Substitutions in a minibinder against an EthD domain-containing protein

The target was an EthD domain-containing protein from leotiomyceta.

Target sequence: MSSSLYKICFIRRRPDLTEEQFYDYWRNVHAPKIAYWSKKHGIIGYTQIHTSSALRQPLTATPLPLAVMDFDGAVIWEIPSLEHFFNAFNDPYYLNVIAPDEDNFLDKSKEVATVTLGHFHNIVAGGEPLIDYSEAAEPSETK

Starting minibinder sequence: MTEEELVDLMMLIRIEVKKYVHYLMRQGEENKERAQEIIKEAKKILEFLMKMIDKDSENYERAKEVYDNLLELEREVNQ

Computed backbone of the complex, before any changes:
Amino acid sequence: MSSSLYKICFIRRRPDLTEEQFYDYWRNVHAPKIAYWSKKHGIIGYTQIHTSSALRQPLTATPLPLAVMDFDGAVIWEIPSLEHFFNAFNDPYYLNVIAPDEDNFLDKSKEVATVTLGHFHNIVAGGEPLIDYSEAAEPSETK
Amino acid sequence: MTEEELVDLMMLIRIEVKKYVHYLMRQGEENKERAQEIIKEAKKILEFLMKMIDKDSENYERAKEVYDNLLELEREVNQ
Repeated sequence: MSSSLYKICFIRRRPDLTEEQFYDYWRNVHAPKIAYWSKKHGIIGYTQIHTSSALRQPLTATPLPLAVMDFDGAVIWEIPSLEHFFNAFNDPYYLNVIAPDEDNFLDKSKEVATVTLGHFHNIVAGGEPLIDYSEAAEPSETK
Repeated sequence: MTEEELVDLMMLIRIEVKKYVHYLMRQGEENKERAQEIIKEAKKILEFLMKMIDKDSENYERAKEVYDNLLELEREVNQ
């Protein structure tokens, strides 16, 4: 029984852009270039998380031992398999359109890539539990 | 590790190598030697993983495609 794969990438803003310029470009200029290429290659999801300083600063100011991740955003990909990604990134459109456009807003000068890959398991979706915990907790039932 | 997991690992490695190599080359020709080093190390890793796959397996053909794709990248950089 296979589940969808999630690849999560953490990204940094170019230092010559303001946060407003970075998030506007990413959502309104870059993302439209992703949308139909994603559909063509069977990518299930492409989600941007904008982790602005306005959201991070209150967390870092909390007097708790929190480790707050210092990135300007995250990209969450949901895909049926790595083969789908392999094919998508071999499409000349990626090399000619998507990859060069990343240079317009992403800072890749500082990292070792910050990525993870994992199997996706939805436990609650749309406010609804998807797993029946009563059956999982009851090894057997007899009348 | 299953043969399918080996092919998946090869695919992930090749995807990330290609992305970073193209980024380096877009930043300037001074990065060519660094890009060539990354490809050289990736070839060693893919060759090692591929040896764990039965040559008569369907998964071997998939693995070979990934490896050949890395060789195409190498030729592009070495031009």

All structures and effects on binding were computed from a model's prediction of the interface, and none was measured.

The first mutant, p.Lys19Gln, was predicted to be harmless but brought no gain. Lys19, on the binder's first helix, had rested against the target's Tyr94, close to the like charge of the target's Lys7. Glutamine removed that charge, stayed against Tyr94 and formed a hydrogen bond with it. Any repulsion between the lysines had apparently cost little. The starting design remained the baseline, the best design so far, from which each mutant was made and against which it was judged.

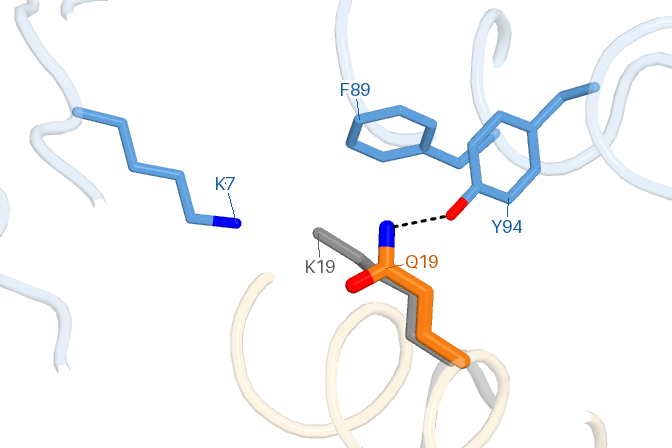
The p.Lys19Gln substitution, with the old side chain in gray, the new one in orange and the target's Lys7, Phe89 and Tyr94 in blue. Dashes in these pictures mark polar contacts in a single prediction; the text goes by what most predictions agree on, which may be fewer bonds.

With p.Tyr23Trp, one turn further along the same helix, computed binding stayed about level. Tyrosine had leaned on the target's Lys108, and tryptophan did the same. Either aromatic ring can lie along the carbon chain of a lysine, and the larger one found no further partner. Tyr23 was retained.

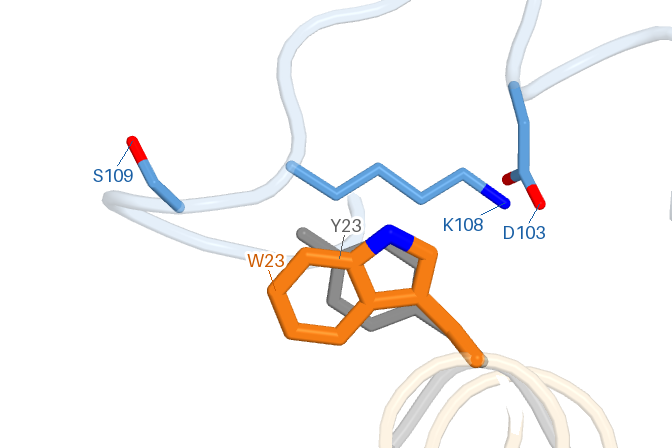
The p.Tyr23Trp substitution beside the target's Asp103, Lys108 and Ser109.

The substitution p.Met11Leu, earlier in the first helix, was predicted to be neutral. Leucine met the target's Leu82, Glu83 and Phe86 as methionine had, suggesting that either hydrophobic side chain could cover this patch. Elsewhere, the binder's Arg14 lost its hydrogen bond to the target's Asn90, and the binder's Val66 lost touch with Phe86, at no evident net cost. The baseline kept Met11.

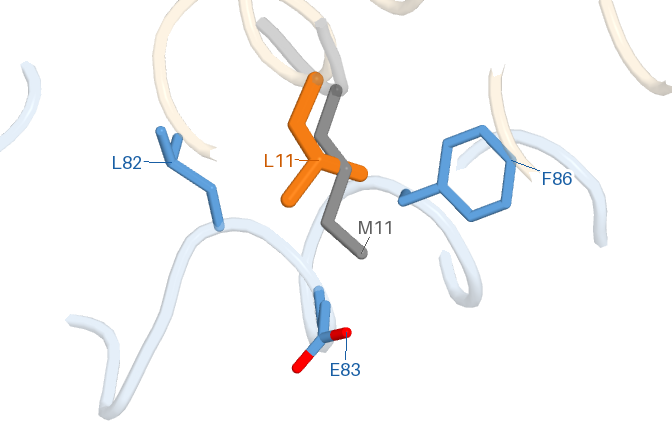
The target's Leu82, Glu83 and Phe86 around p.Met11Leu.

On the binder's third helix, p.Glu65Ile made little difference to computed binding and was set aside. Glutamate had touched the target's Phe86. Although a hydrophobic side chain is generally a good neighbor for phenylalanine, isoleucine made no lasting contact with the target, so the original contact had probably contributed little.

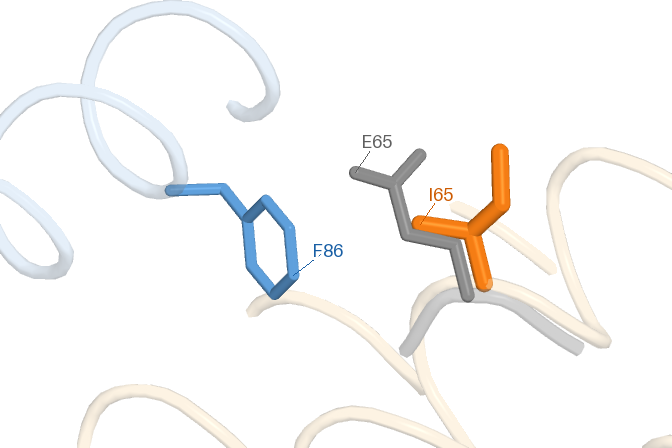
The p.Glu65Ile substitution shown with the target's Phe86.

Computed binding went down sharply with p.Ile15Phe. In the baseline, Ile15 projected from the first helix into an aromatic cluster formed by the target's Phe85, Phe86 and Phe89. The mutant could not be placed reliably on the target, leaving no new contacts to interpret. A plausible inference was that the compact, branched isoleucine fitted a space too tight for a rigid ring, however well the ring matched its neighbors in chemistry. Ile15 stayed.

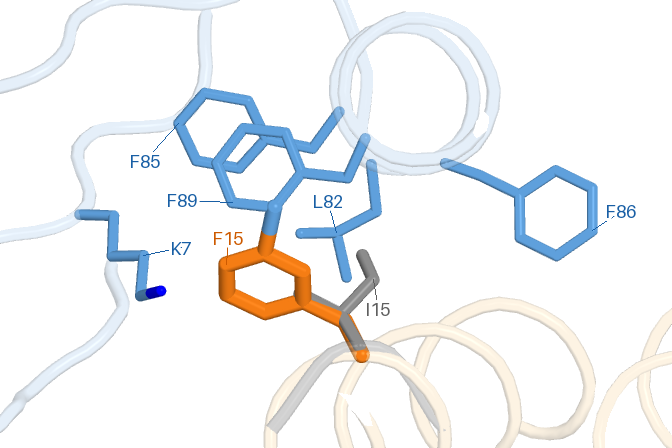
The p.Ile15Phe substitution with the target's Lys7, Leu82, Phe85, Phe86 and Phe89.

The mutant p.Lys19Trp was predicted to be neither helpful nor harmful. Tryptophan gave up the lysine's position against the target's Tyr94 and near Lys7. It instead formed a hydrogen bond with the target's Glu102 and lay against Lys108, Val112 and Ala113. The new interactions may only have repaid the loss of the old packing and the cost of accommodating a bulky ring. The baseline was unchanged.

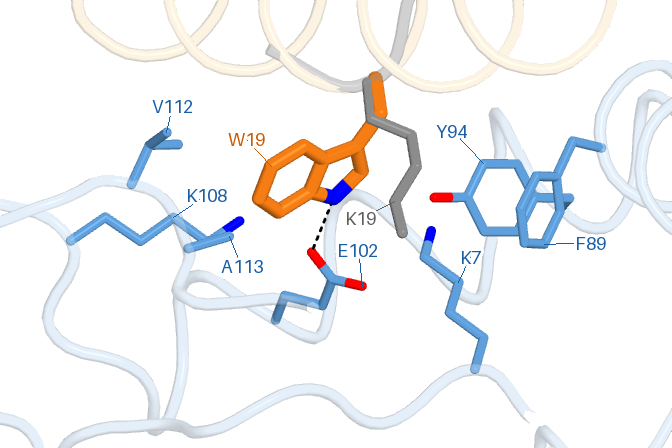
The p.Lys19Trp substitution among the target's Lys7, Phe89, Tyr94, Glu102, Lys108, Val112 and Ala113.

With p.Arg14Tyr, also on the first helix, computed binding went up greatly. Arginine had lain against the target's Phe86 and formed a hydrogen bond with Asn90. Tyrosine preserved both interactions and also packed against Asn90, while the binder's Lys19 gained contact with the target's Phe89. Tyrosine probably suited this partly aromatic, partly polar site because it offered a flat ring and a hydroxyl group, with less flexibility to lose on binding than arginine. This mutant became the baseline.

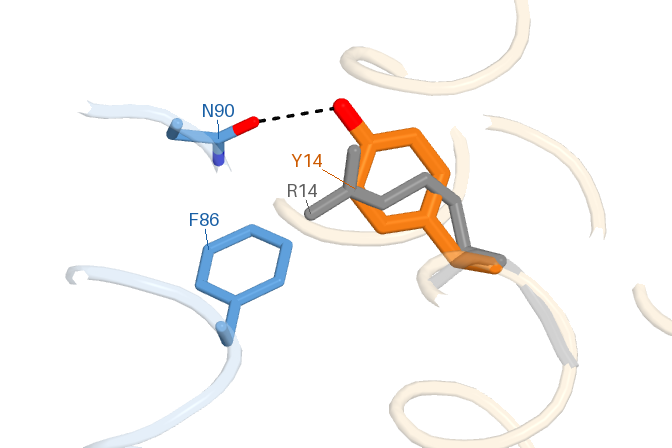
The p.Arg14Tyr substitution next to the target's Phe86 and Asn90.

On that background, p.Arg26Trp was predicted to be very harmful. Arg26, near the end of the first helix, had formed a salt bridge with the target's Asp103, donated a hydrogen bond to the backbone of Ala99 and rested on Ala99 and Pro100. Tryptophan merely touched Asp103. It removed a positive charge from the vicinity of the target's Lys108, but that relief seemed small beside the interactions lost, and arginine was kept.

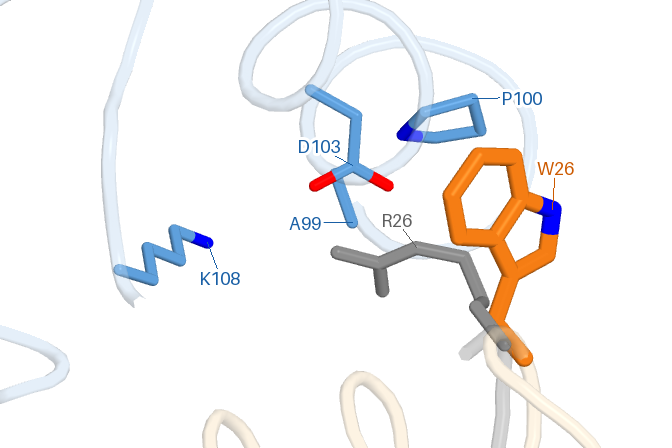
The target's Ala99, Pro100, Asp103 and Lys108 around p.Arg26Trp.

When p.Tyr23Trp was tried again, now with Tyr14 in the binder, computed binding hardly moved. Either ring still contacted only the target's Lys108. The improvement further back along the helix had evidently created no use for a larger side chain here, and the substitution was not adopted.

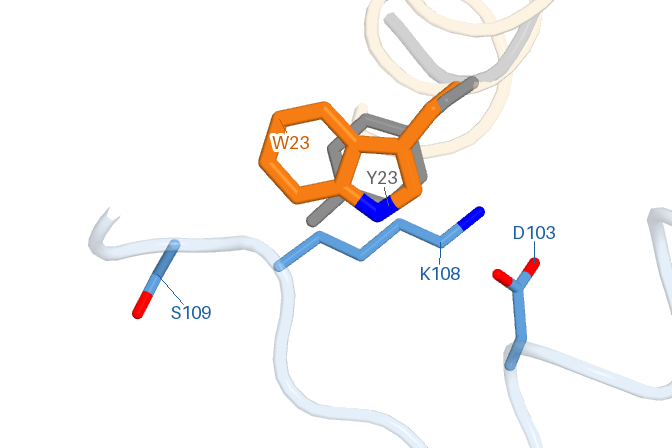
The p.Tyr23Trp substitution with the target's Asp103, Lys108 and Ser109.

The substitution p.Arg26His sent computed binding far down and was discarded. Histidine touched the target's Asp103 and formed a hydrogen bond with it, but the salt bridge was gone, as were the interactions with Ala99 and Pro100. Histidine is shorter than arginine and mostly uncharged at neutral pH. Taken with the tryptophan mutant, this suggested that contact with Asp103 was insufficient, and that the site called for arginine's combination of reach, charge and hydrogen bond donors.

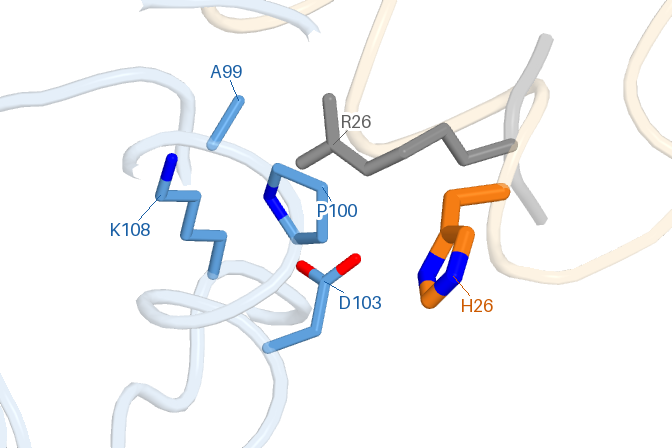
The p.Arg26His substitution beside the target's Ala99, Pro100, Asp103 and Lys108.

The mutant p.Lys18Arg was predicted to be harmful. In the baseline, Lys18 reached from the first helix to the target's Leu95. Arginine traded this contact for hydrogen bonds to the target's Asn90 and the backbone of Phe89. The contacts alone did not explain the decline, though such bonds may fail to repay the cost of drawing a charged group out of water. The substitution was not carried forward.

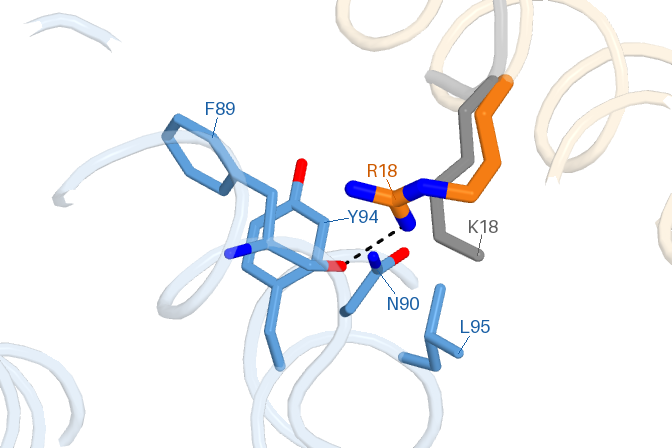
The p.Lys18Arg substitution with the target's Phe89, Asn90, Tyr94 and Leu95.

Computed binding was essentially unchanged by p.Tyr20Trp. Tyrosine at this first-helix position had touched the target's Val112, whereas tryptophan spread across Lys108, Glu111, Val112 and Ala113. Covering more surface brought no predicted benefit, perhaps because a large, mostly nonpolar ring was an indifferent match for a loop rich in charged residues. The baseline stood.

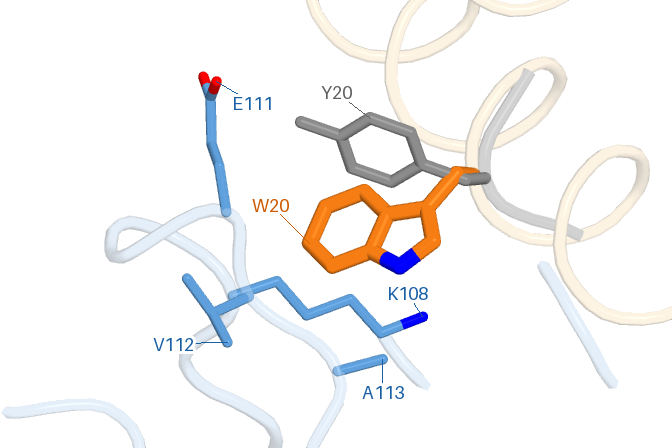
The target's Lys108, Glu111, Val112 and Ala113 near p.Tyr20Trp.

The charge reversal p.Glu65Lys was predicted to be harmless, with no advantage that would have changed the baseline. Lysine lay against the target's Phe86 just as glutamate had. Since acidic, basic and hydrophobic side chains had now fared alike, this third-helix position appeared to have little influence on the interface.

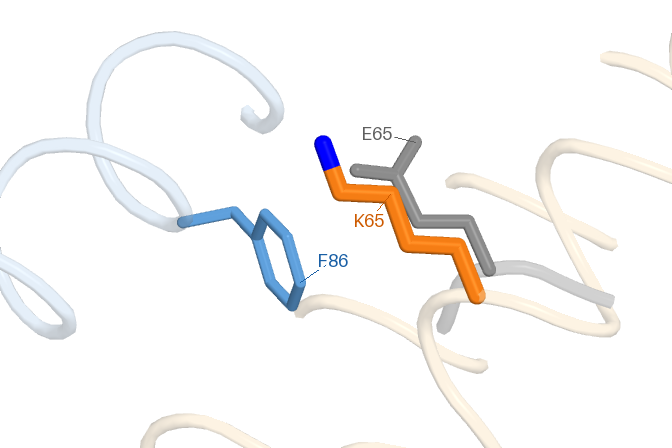
The p.Glu65Lys substitution next to the target's Phe86.

With p.Glu16Met, computed binding went down. Glu16, on the first helix, had formed a salt bridge with Lys7 on a strand of the target, and methionine found no stable partner. The binder's Met11 also lost contact with the target's Leu82, and the binder's Lys19 with the target's Phe89. The charge pair may therefore have helped to seat the helix as well as supplying attraction of its own. Glu16 was retained.

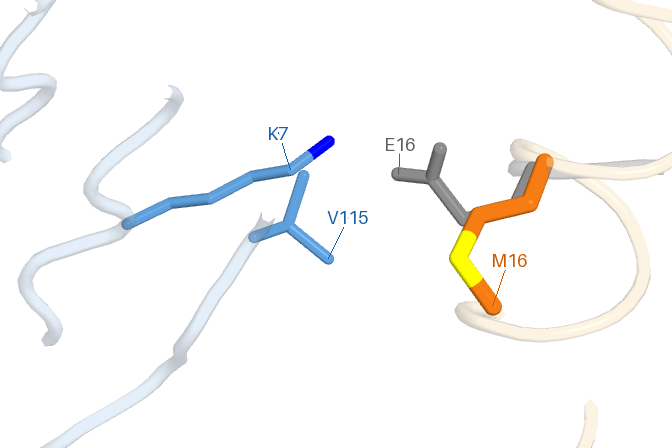
The p.Glu16Met substitution shown with the target's Lys7 and Val115.

The substitution p.Lys19Asp was predicted to be strongly harmful. Aspartate removed the like charge near the target's Lys7 but formed no salt bridge with it. It made a hydrogen bond to the target's Tyr94 while losing the lysine's packing against Phe89 and Tyr94. Glutamine and tryptophan, both tolerated on the earlier baseline, had each packed against some part of the target. Aspartate was probably too short to do so, and its negative charge may have been poorly accommodated beside aromatic rings. Lys19 stayed.

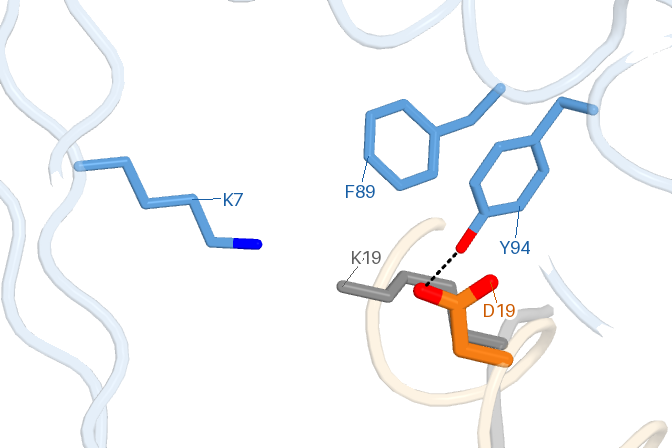
The target's Lys7, Phe89 and Tyr94 around p.Lys19Asp.

Computed binding went up with p.Tyr20Arg. In place of the tyrosine's contact with the target's Val112, arginine formed hydrogen bonds to the backbone of Lys108 and Lys110 and lay against Glu111. Arg34, on the binder's second helix, also gained a salt bridge with the target's Glu111. Loops often leave backbone carbonyl groups exposed, and the contrast with tryptophan suggested that this one rewarded polar interactions more than added bulk. Arg20 joined Tyr14 in the baseline.

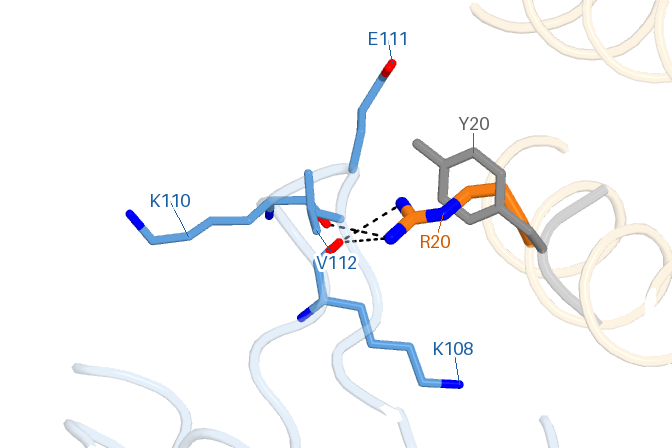
The p.Tyr20Arg substitution beside the target's Lys108, Lys110, Glu111 and Val112.

On the third helix, p.Asn69Thr was predicted to be neutral. Threonine maintained the asparagine's contact with the target's Phe86 but not its hydrogen bond to Asn90. Meanwhile, the binder's Lys18 gained packing against the target's Phe89 and Tyr94, and the binder's Arg20 lost its bond to the backbone of the target's Lys110. These gains and losses may have canceled out, and Asn69 was kept.

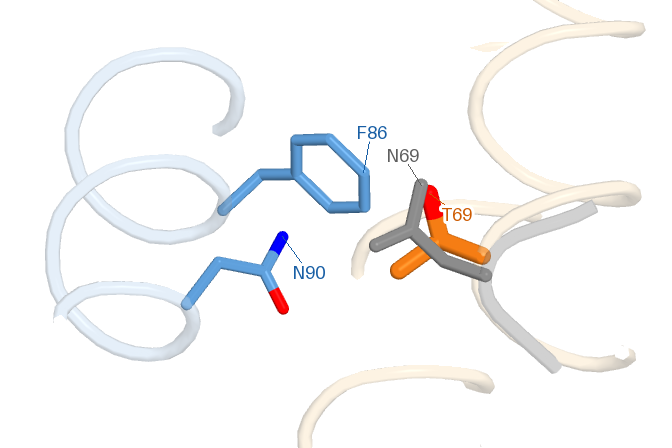
The p.Asn69Thr substitution with the target's Phe86 and Asn90.

The mutant p.Lys18Met was predicted to be helpful. Whereas lysine had touched the target's Leu95, methionine settled against Phe89 and Tyr94. The binder's Tyr14 no longer packed against the target's Asn90, though their hydrogen bond persisted. A flexible, uncharged, sulfur-containing side chain is well suited to aromatic rings. Together with the decline seen for arginine, this suggested that the site preferred nonpolar packing to a charged hydrogen bond donor. Met18 was carried into the baseline.

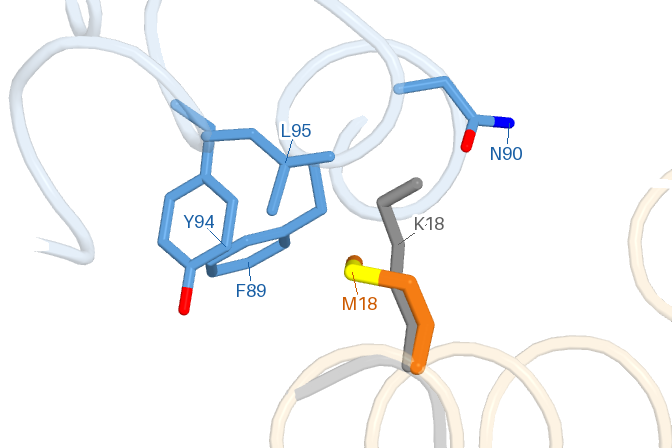
The target's Phe89, Asn90, Tyr94 and Leu95 around p.Lys18Met.

The best design overall was p.Arg14Tyr + p.Lys18Met + p.Tyr20Arg. Its computed binding was far better than that of the starting design, and its interface was predicted with confidence.

Final minibinder sequence: MTEEELVDLMMLIYIEVMKRVHYLMRQGEENKERAQEIIKEAKKILEFLMKMIDKDSENYERAKEVYDNLLELEREVNQ

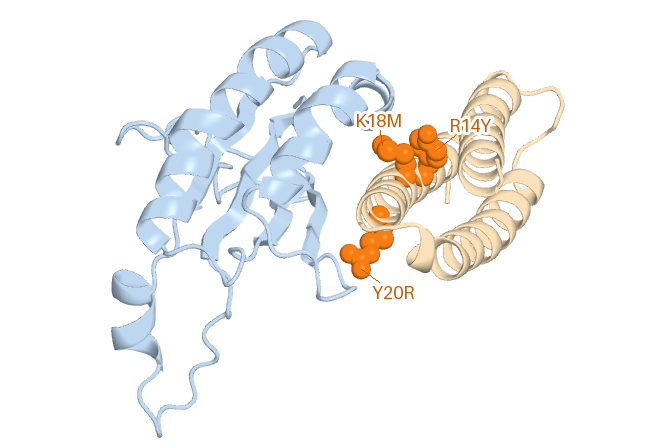
The whole final complex, with the target in pale blue, the binder in pale orange and the side chains that differ from the start as orange spheres.

The predictions favored a binder whose first helix covered the target's aromatic surface of Phe85, Phe86, Phe89 and Tyr94 with well-fitting side chains. On the binder, this meant a compact isoleucine at position 15, a flexible, nonpolar methionine at 18 and a tyrosine at 14 that could both meet the target's Phe86 and bond with its Asn90. Position 19 accepted lysine, glutamine or tryptophan, each long enough to pack against the target. Around this center, the predictions favored charged binder residues with specific partners on the target: Glu16 with Lys7, Arg26 with Asp103 and the backbone of Ala99, and Arg20 with the loop backbone at Lys108.

Binder positions 11, 23, 65 and 69 tolerated the substitutions tried but gained nothing from them. The changes to avoid, by these predictions, were a bulky ring at 15, arginine at 18, a short acidic side chain at 19, and loss of the salt-bridging glutamate at 16 or arginine at 26.